# Editing a nanobody against an actinomycete N-acetyltransferase domain

The target was an N-acetyltransferase domain-containing protein from Actinomycetota. The site spanned helices, strands and loops, mixing hydrophobic and charged side chains. The binder was a 118-residue nanobody, numbered sequentially rather than by an antibody scheme. All structures and binding effects here came from computation, not measurement.

Target sequence: MRGFIHLANCDSMIGTDGGIMLKGELVYLVPLDIANAETARAWINDPEVNQWLLSGQNPVSREGERAFYLADETDRAAGSAYRFEIHVAEDDRYIGNCGIEQVDRTHRHAEIGICIGSLPDQNRGFGRDTLVTLLRFGFDTLGLHRIAILANAENERAVHLYGSVGFTEVGREREVVFMRGKFRDHVVLDMLDREFRARYGE

Starting binder: QVQLQESGGGLVQPGGSLRLSCIASGRGLSRYDLGWFRQVPGKERTFVSGISSRLDLPYYVNSVKGRFTISRDRAKNTVYLQMNSLKPEDTAVYYCAAISWLFRSFYWGQGTQVTVSS

Backbone model:
């Protein structure tokens, strides 16, 4: 892959292989490529990764993962979701997935999610950079007013990361998922467009 | 927790039609795509069709496009699969699924047998 100098150009919508690319400082985001489906499925089925996913530790079959790519094509064409692969800018390593989901153009809100599936690449700033990159796309390109993110309430690392990015805790979904013999809460956090611009704006 | 109950399977001749129904219930159901998978004994469960959680937009594998139609009745929390021009290779147990794309999880019904034979 041809390398882009990090500060050389503000054109975050030019892709390296003919698709859309969103540039962060440490990562870049590109649309899902079904050629990577088995790598992504391996992450989702890894207990060390999936223990923190909001739906619990349900194994994903090959056909279940391929159905995700069909759904993604449909949602993207309709403008209801935008999903991306996370790649490290320095060496192009594919390390996870992220996206903006449940896009409501009338009320201008959506939800985002992130999964750094490559365990060695966690806790290295890639998650933060991905979230800021997604938020910029959501607020600036999609014109959203509010973006939400959910976490398992026991996932202290994720809750702390989201707060450090500028998300505000707005509530809890009490006992919403049953996992490992216990009902678990989800924390709901959000950010408004004016808050994003105050913190990260030009 | 999401619960799913299928009905409508049966025996039909090639070229015939069946309509499968799946009644869905549970907390947060409106956030899930609903869909259908099918399974032939000894083989992996395969995707057939889904309908998106927000806009009710259908999507299909190529082998059923033009023959199968998925639809949702939100008032009854029911998803339907209208299966027309059935072929012997459509013979399988059909499973209703609730799908969380953000979390890549599936909730399954118990399945309903569809048999296409002369």
């Amino acid at each position: 892959m041809r390398g882009f100098i990090h500060l050389a150009n503000c054109d975050s919508m030019i892709g390296t292989d003919g698709g859309i690319m969103l540039k962060g400082e440490l990562v870049y985001l590109v649309p899902l490529d079904i050629a990577n489906a088995e790598t992504a499925r391996a992450w989702i089925n890894d207990p060390e990764v999936n223990q923190w996913l909001l739906s619990g530790q349900n194994p994903v079959s090959r056909e279940g993962e391929r159905a995700f790519y069909l759904a993604d094509e449909t949602d993207r064409a309709a403008g209801s979701a935008y999903r991306f692969e996370i790649h490290v800018a320095e060496d192009d390593r594919y390390i996870g997935n992220c996206g903006i989901e449940q896009v409501d153009r009338t009320h201008r809100h959506a939800e985002i999610g992130i999964c750094i599936g490559s365990l060695p690449d966690q806790n290295r700033g890639f998650g933060r950079d991905t979230l800021v990159t997604l938020l910029r796309f959501g607020f600036d390109t999609l014109g959203l007013h509010r973006i939400a993110i959910l976490a398992n309430a026991e996932n202290e690392r994720a809750v702390h990361l989201y707060g450090s990015v500028g998300f505000t805790e707005v509530g809890r979904e009490r006992e919403v998922v049953f996992m490992r013999g216990k009902f678990r809460d989800h924390v709901v956090l959000d950010m408004l467009d004016r808050e994003f611009r105050a913190r990260y704006g030009e | 927790q999401v619960q799913l109950q299928e009905s409508g399977g049966g025996l039909v001749q090639p070229g015939g039609s069946l309509r499968l129904s799946c009644i869905a219930s549970g907390r947060g159901l409106s956030r899930y795509d609903l869909g259908w998978f099918r399974q032939v004994p000894g083989k992996e469960r395969t995707f057939v069709s889904g309908i998106s959680s927000r806009l009710d937009l259908p999507y299909y594998v190529n082998s059923v496009k033009g023959r199968f139609t998925i639809s949702r009745d939100r008032a009854k929390n029911t998803v339907y699969l209208q299966m027309n021009s059935l072929k012997p290779e459509d013979t399988a147990v059909y499973y209703c699924a609730a799908i969380s794309w953000l979390f890549r999880s599936f909730y399954w019904g118990q399945g309903t047998q569809v048999t296409v034979s002369s």

Each mutant was built on and compared with the template, the best design so far.

## 1. Ser53 to Arg

Binder Ser53, in CDR2, hydrogen-bonded to target Gln102. The predicted affinity with Arg trailed the template's. Arg formed a salt bridge with target Glu101 but lost the hydrogen bond and approached target Arg83, whose like charge may have outweighed the gain.

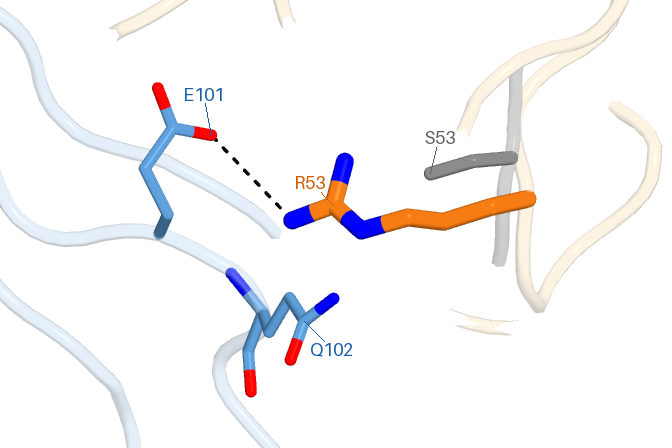
Ser53 to Arg beside target Glu101 and Gln102, with the old side chain gray, the new one orange and target residues blue. These views use one predicted model apiece and draw its polar contacts as dashes; only those that persist from model to model count as bonds in the text.

## 2. Trp101 to Asp

Binder Trp101, in CDR3, rested on target Ala67, Phe68 and Ala71. Relative to the template, Asp greatly weakened the predicted association. No reliable pose emerged; in this setting, a small charged group probably could not replace the hydrophobic contact.

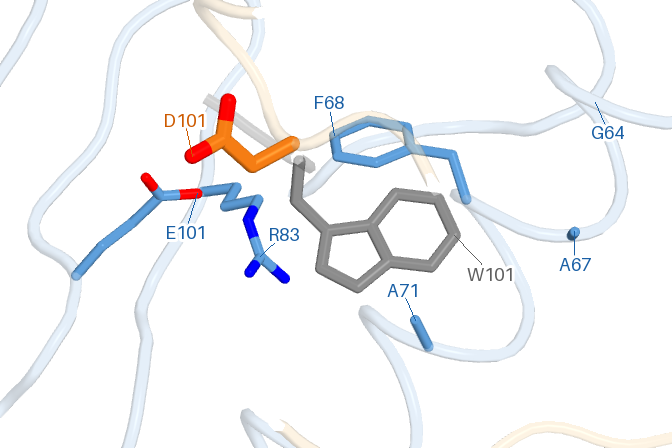
Trp101 to Asp with target Ala67, Phe68, Ala71 and Arg83.

## 3. Tyr59 to Phe

Binder Tyr59, in CDR2, lay along target Leu70, Ala71 and Thr74. With Phe, the binder was expected to bind less strongly. The ring kept the first two contacts but lost Thr74, and two hydrogen bonds to the target backbone disappeared elsewhere. The hydroxyl may have helped seat the binder.

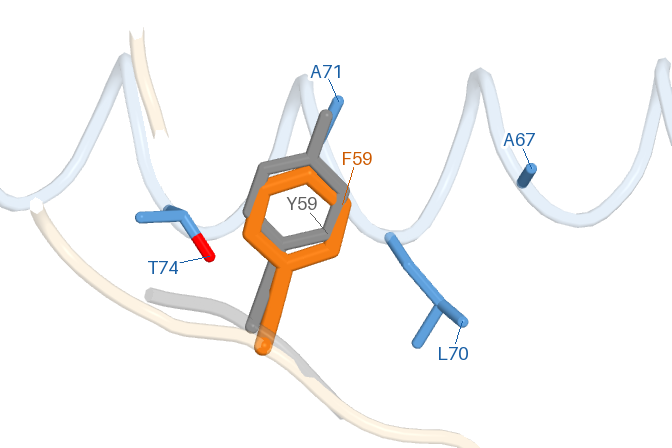
Tyr59 to Phe with target Leu70, Ala71 and Thr74.

## 4. Ser53 to Arg, Leu57 to Phe

In CDR2, Ser53 bonded to target Gln102 and Leu57 touched target Thr74. Carrying both edits, the binder was predicted to attach far less firmly. Its placement was uncertain. Arg53 had been unfavorable alone, and the bulkier Phe may have compounded that.

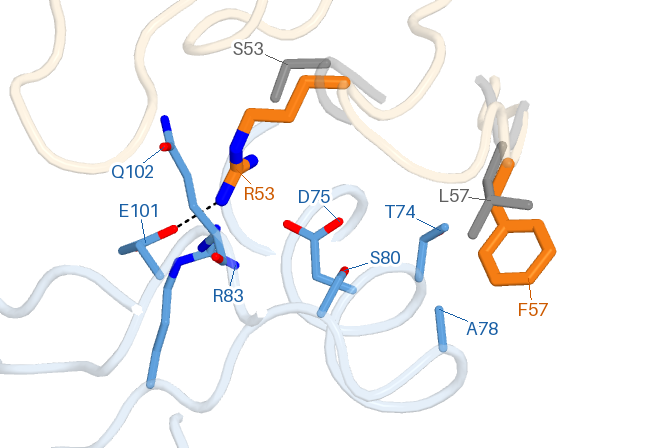
Ser53 to Arg and Leu57 to Phe with target Thr74, Arg83, Glu101 and Gln102.

## 5. Pro58 to Leu, Phe103 to Trp, Phe106 to Leu

Pro58, in CDR2, had no steady target contact. In CDR3, Phe103 touched target Leu54 and Phe106 grazed target Val60. Together, the edits hurt predicted binding. Trp103 kept its neighbor, while Leu106 reached target Gly64 and Phe68 and made a backbone hydrogen bond to target Asn58. These contacts did not explain the decline, though losing proline may have loosened CDR2.

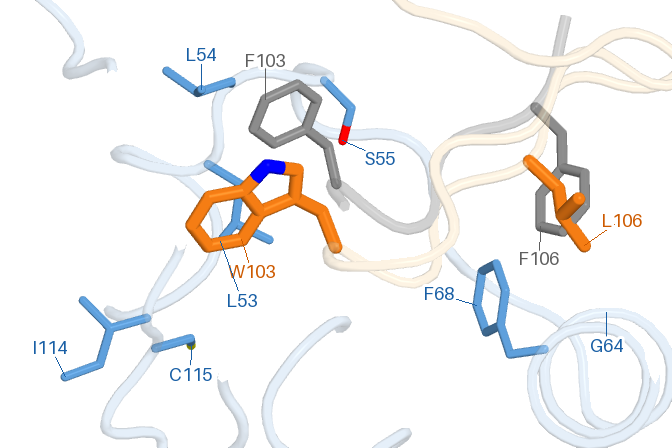
Phe103 to Trp and Phe106 to Leu with target Leu54, Gly64 and Phe68.

## 6. Arg27 to Phe, Arg31 to His, Asp33 to Tyr

In CDR1, Arg27 hydrogen-bonded to the backbone of target Glu175, Arg31 paired with target Glu173, and Asp33 brushed target Ala71. The computed effect on binding was a large reduction. No dependable pose remained. Removing two positive charges beside acidic residues was a plausible cause, but no edit was isolated.

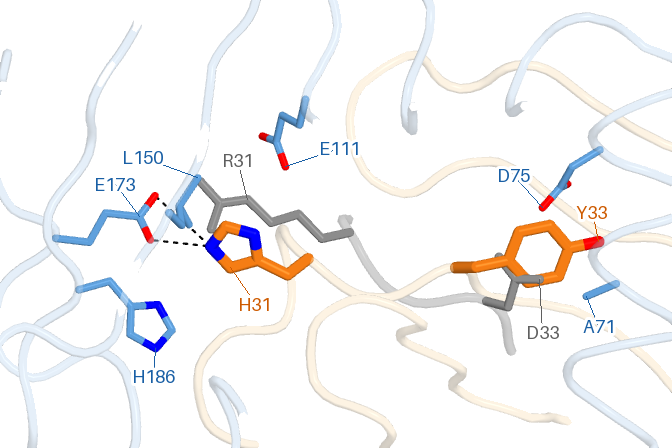
Arg31 to His and Asp33 to Tyr with target Ala71, Asp75, Glu111 and Glu173.

## 7. Arg54 to Leu, Tyr59 to His, Trp101 to Tyr

Arg54, in CDR2, touched target Gln102 and formed a salt bridge with target Asp104. Binder Tyr59 and Trp101 covered the target helix from Ala67 to Thr74. The mutant's predicted affinity fell far below the template's. It could not be placed confidently, perhaps because three anchors changed at once.

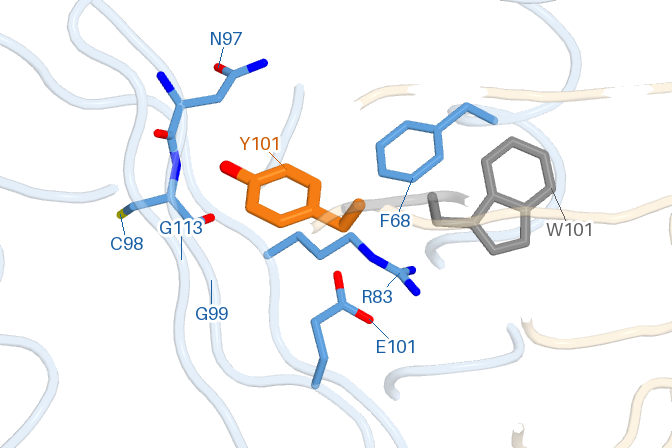
Trp101 to Tyr with target Phe68, Arg83 and Glu101.

## 8. Arg104 to Met

Arg104, in CDR3, lay against target Ile44, Val60 and Phe68 and paired with target Glu65. Met left the modelled association essentially unaltered, and the template stayed. Met touched all four residues without the salt bridge, suggesting that side-chain packing mattered more here than charge.

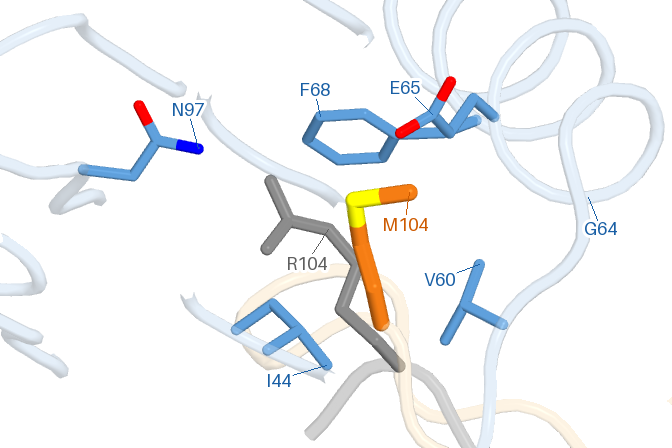
Arg104 to Met with target Ile44, Val60, Glu65 and Phe68.

## 9. Arg54 to Tyr, Trp101 to Asp, Phe106 to Leu

Binder Arg54 engaged target Gln102 and Asp104, Trp101 covered target Ala67, Phe68 and Ala71, and Phe106 skimmed target Val60. So edited, the binder was expected to bind about as strongly, and the template was kept.

Tyr54 met target Ser80, Gln102 and Val103, and Leu106 met target Gly64. Asp101 formed a salt bridge with target Arg83, despite like charges nearby at target Asp75 and Glu101. Since Asp101 alone had fared so poorly, the accompanying edits apparently compensated for it.

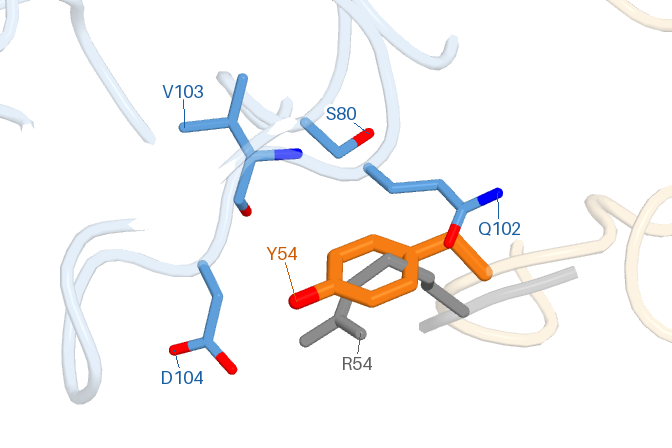
Arg54 to Tyr with target Ser80, Gln102, Val103 and Asp104.

## 10. Ser52 to His

Ser52, in CDR2, made only slight contact with target Asp75. Carrying His, the binder was predicted to attach much less firmly. No trustworthy pose was found, possibly because the ring needed more room than this position offered.

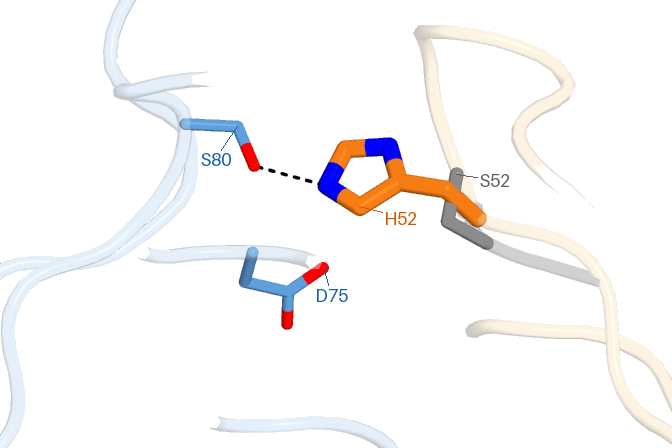
Ser52 to His with target Asp75 and Ser80.

## 11. Ser53 to Arg, Leu102 to Ile, Phe106 to Gly

Binder Ser53 bonded to target Gln102. In CDR3, Leu102 sat on target Glu101 and Gly113, while Phe106 grazed target Val60. This combination badly hurt predicted binding and left the pose unresolved. Beyond the known cost of Arg53, altered branching and a flexible glycine may have unsettled CDR3.

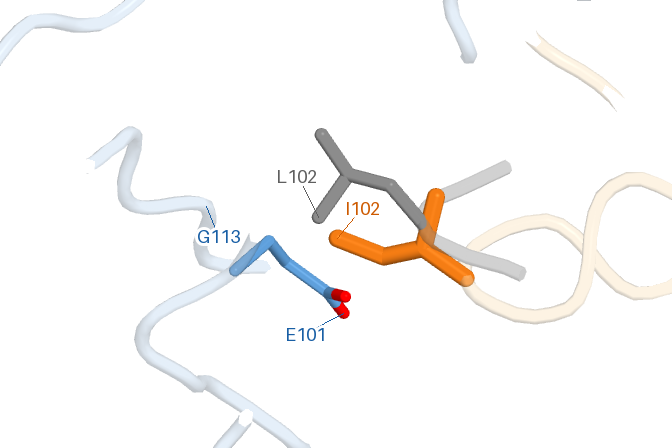
Leu102 to Ile with target Glu101 and Gly113.

## 12. Gly28 to Leu, Phe103 to Trp, Arg104 to Phe

Gly28, in CDR1, had no steady target contact. Binder Phe103 touched target Leu54, and Arg104 met target Ile44, Val60, Glu65 and Phe68. The computed effect on binding was an improvement, and this mutant became the template.

Leu28 lightly touched target Glu173 and Val176, Trp103 brushed target Leu53, Glu111 and Leu150, and Phe104 lay against target Ile44 and Phe68. Binder Arg27 and Leu102 also gained contacts. Broader hydrophobic coverage may have helped, though no single edit could be credited.

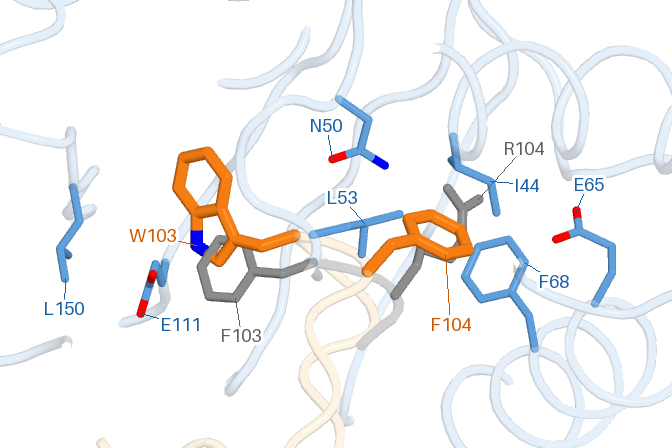
Arg104 to Phe and Phe103 to Trp with target Ile44, Leu53, Phe68, Glu111 and Leu150.

## 13. Ser30 to Gly, Arg54 to Asn, Trp101 to Gly

Ser30, in CDR1, grazed target Gln102. Binder Arg54 paired with target Asp104, and Trp101 covered target Ala67, Phe68 and Ala71. The predicted affinity trailed the new template's by a wide margin. Asn54 bonded to the backbone of target Val103, but the salt bridge was gone, and both glycines made only faint contact. Losing both the bridge and the large ring was the likely cost.

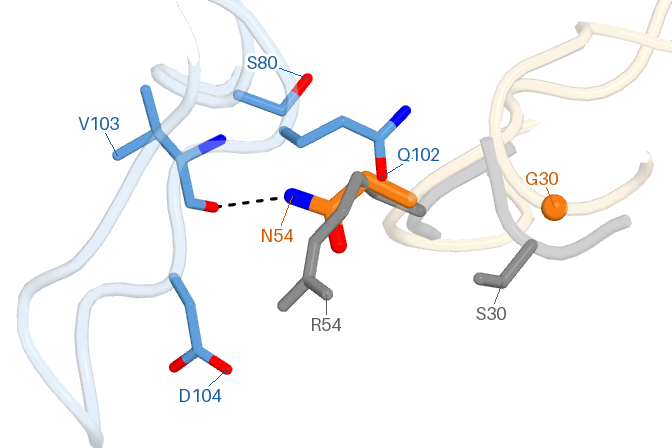
Arg54 to Asn and Ser30 to Gly with target Ser80, Gln102, Val103 and Asp104.

## 14. Trp101 to Leu

Binder Trp101 rested on target Ala67, Phe68 and Ala71. Relative to the template, Leu scarcely altered the predicted association and was not carried forward. It touched target Phe68, Ala71 and Arg83, suggesting that an aliphatic side chain could stand in for the ring.

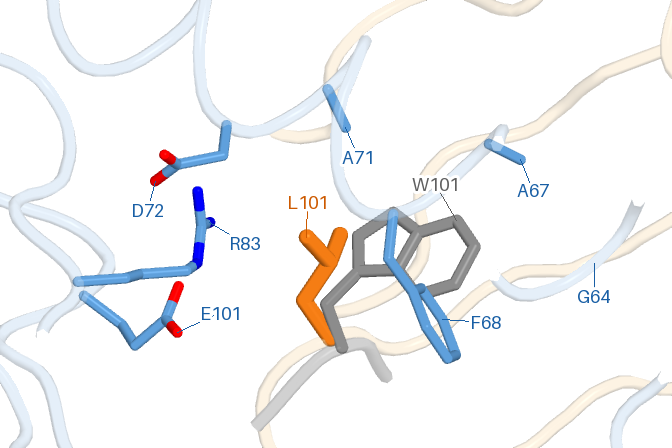
Trp101 to Leu with target Ala67, Phe68, Ala71 and Arg83.

## 15. Ile99 to Tyr

Ile99, in CDR3, had no persistent target contact. With Tyr, the binder was expected to bind more strongly, and this mutant became the template. Tyr99 covered target Ala67 and Phe68, while binder Trp101 left target Ala67 and Ala71 for target Leu32 and Arg83. The new ring apparently took over the helix surface, letting the tryptophan reach further.

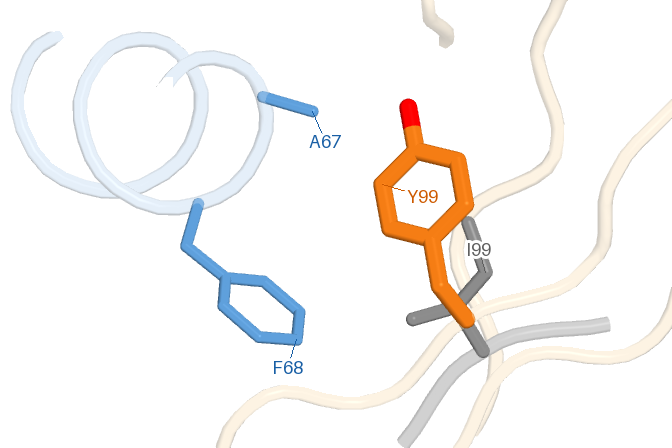
Ile99 to Tyr with target Ala67 and Phe68.

## 16. Phe104 to Arg, Tyr107 to Trp

In CDR3, Phe104 now touched target Ile44, Leu53 and Cys115, and Tyr107 skimmed target Leu54. Carrying both edits, the binder was predicted to attach more firmly, and it became the template. The restored Arg104 met target Ile44 and Leu53 without a salt bridge, Trp107 grazed target Asn58, and binder Trp103 gained target Ser55. These modest shifts did not clearly explain the gain or assign it to either edit.

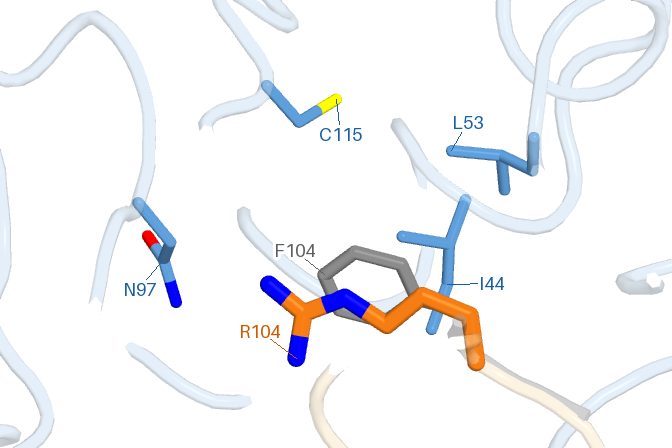
Phe104 to Arg with target Ile44, Leu53, Asn97 and Cys115.

## 17. Ser52 to Gly, Arg54 to Ile, Leu102 to Ile

Binder Ser52 brushed target Asp75. Arg54 touched target Ser80 and Gln102, bonded to the backbone of target Val103 and paired with target Asp104. Leu102 lay on target Glu101, Glu111, Ile112 and Gly113. The three edits hurt predicted binding. Gly52 had no steady contact, Ile54 lost both polar links, and Ile102 lost target Glu111, as did binder Trp103's hydrogen bond. These losses probably added up.

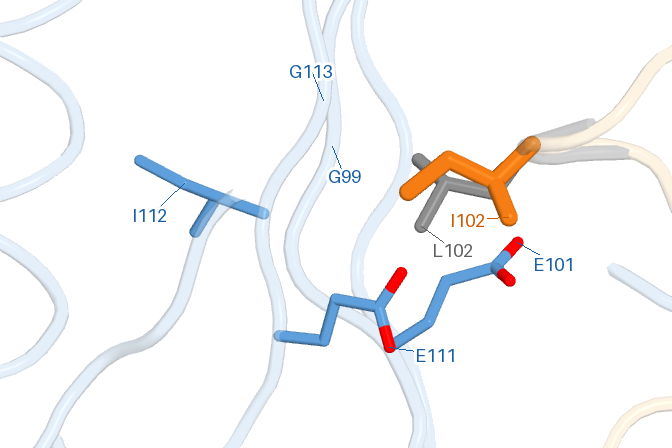
Leu102 to Ile with target Glu101, Glu111, Ile112 and Gly113.

## 18. Pro58 to Leu

Binder Pro58 only just reached target Thr74. The computed effect of Leu on binding was a large reduction. Leu58 made the same faint contact and binder Tyr59 gained a hydrogen bond to target Asp75, but framework Phe37 lost target Glu63 and Gly64, and Phe47 lost its backbone bond to target Glu63. Proline probably held the backbone in a shape that seated the framework.

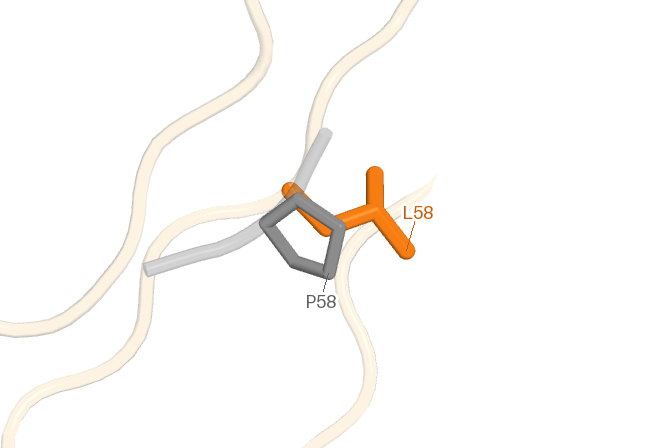
Pro58 to Leu, with no target residue close enough to be drawn.

## The best design and what the target wanted

Mutant 16 was the best overall, with a confidently modelled interface and predicted binding far better than the start's. It carried Gly28 to Leu, Ile99 to Tyr, Phe103 to Trp and Tyr107 to Trp, with position 104 back at Arg.

Final binder: QVQLQESGGGLVQPGGSLRLSCIASGRLLSRYDLGWFRQVPGKERTFVSGISSRLDLPYYVNSVKGRFTISRDRAKNTVYLQMNSLKPEDTAVYYCAAYSWLWRSFWWGQGTQVTVSS

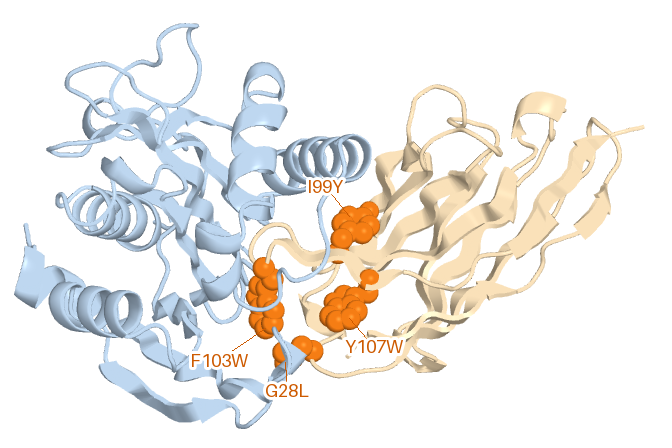
The final complex, with the target pale blue, the binder pale orange and side chains differing from the start as orange spheres.

The predictions favored a large, mostly hydrophobic CDR3. Tyr99 covered target Ala67 and Phe68, the clearest single gain. Position 101 suited Trp or, on an earlier template, Leu, while Asp was tolerated only alongside other edits. Leu102 lay against the target strand from Glu111 to Gly113, and Trp103 reached target Leu54, Leu150 and His186. Position 104 accepted long side chains beside target Ile44, with no apparent need for a salt bridge.

Around this core, the predictions favored small Ser at 52 and 53, Pro58, and Tyr59 on the target helix that framework Phe37 and Phe47 also gripped. The best design kept Arg54 and Arg31 paired with target Asp104 and Glu111 and placed Leu28 on target Val176, though these were never tested singly. The changes to avoid were bulk at 52, a positive charge at 53 near target Arg83, loss of Tyr59's hydroxyl, and replacement of Pro58, which mattered despite hardly touching the target.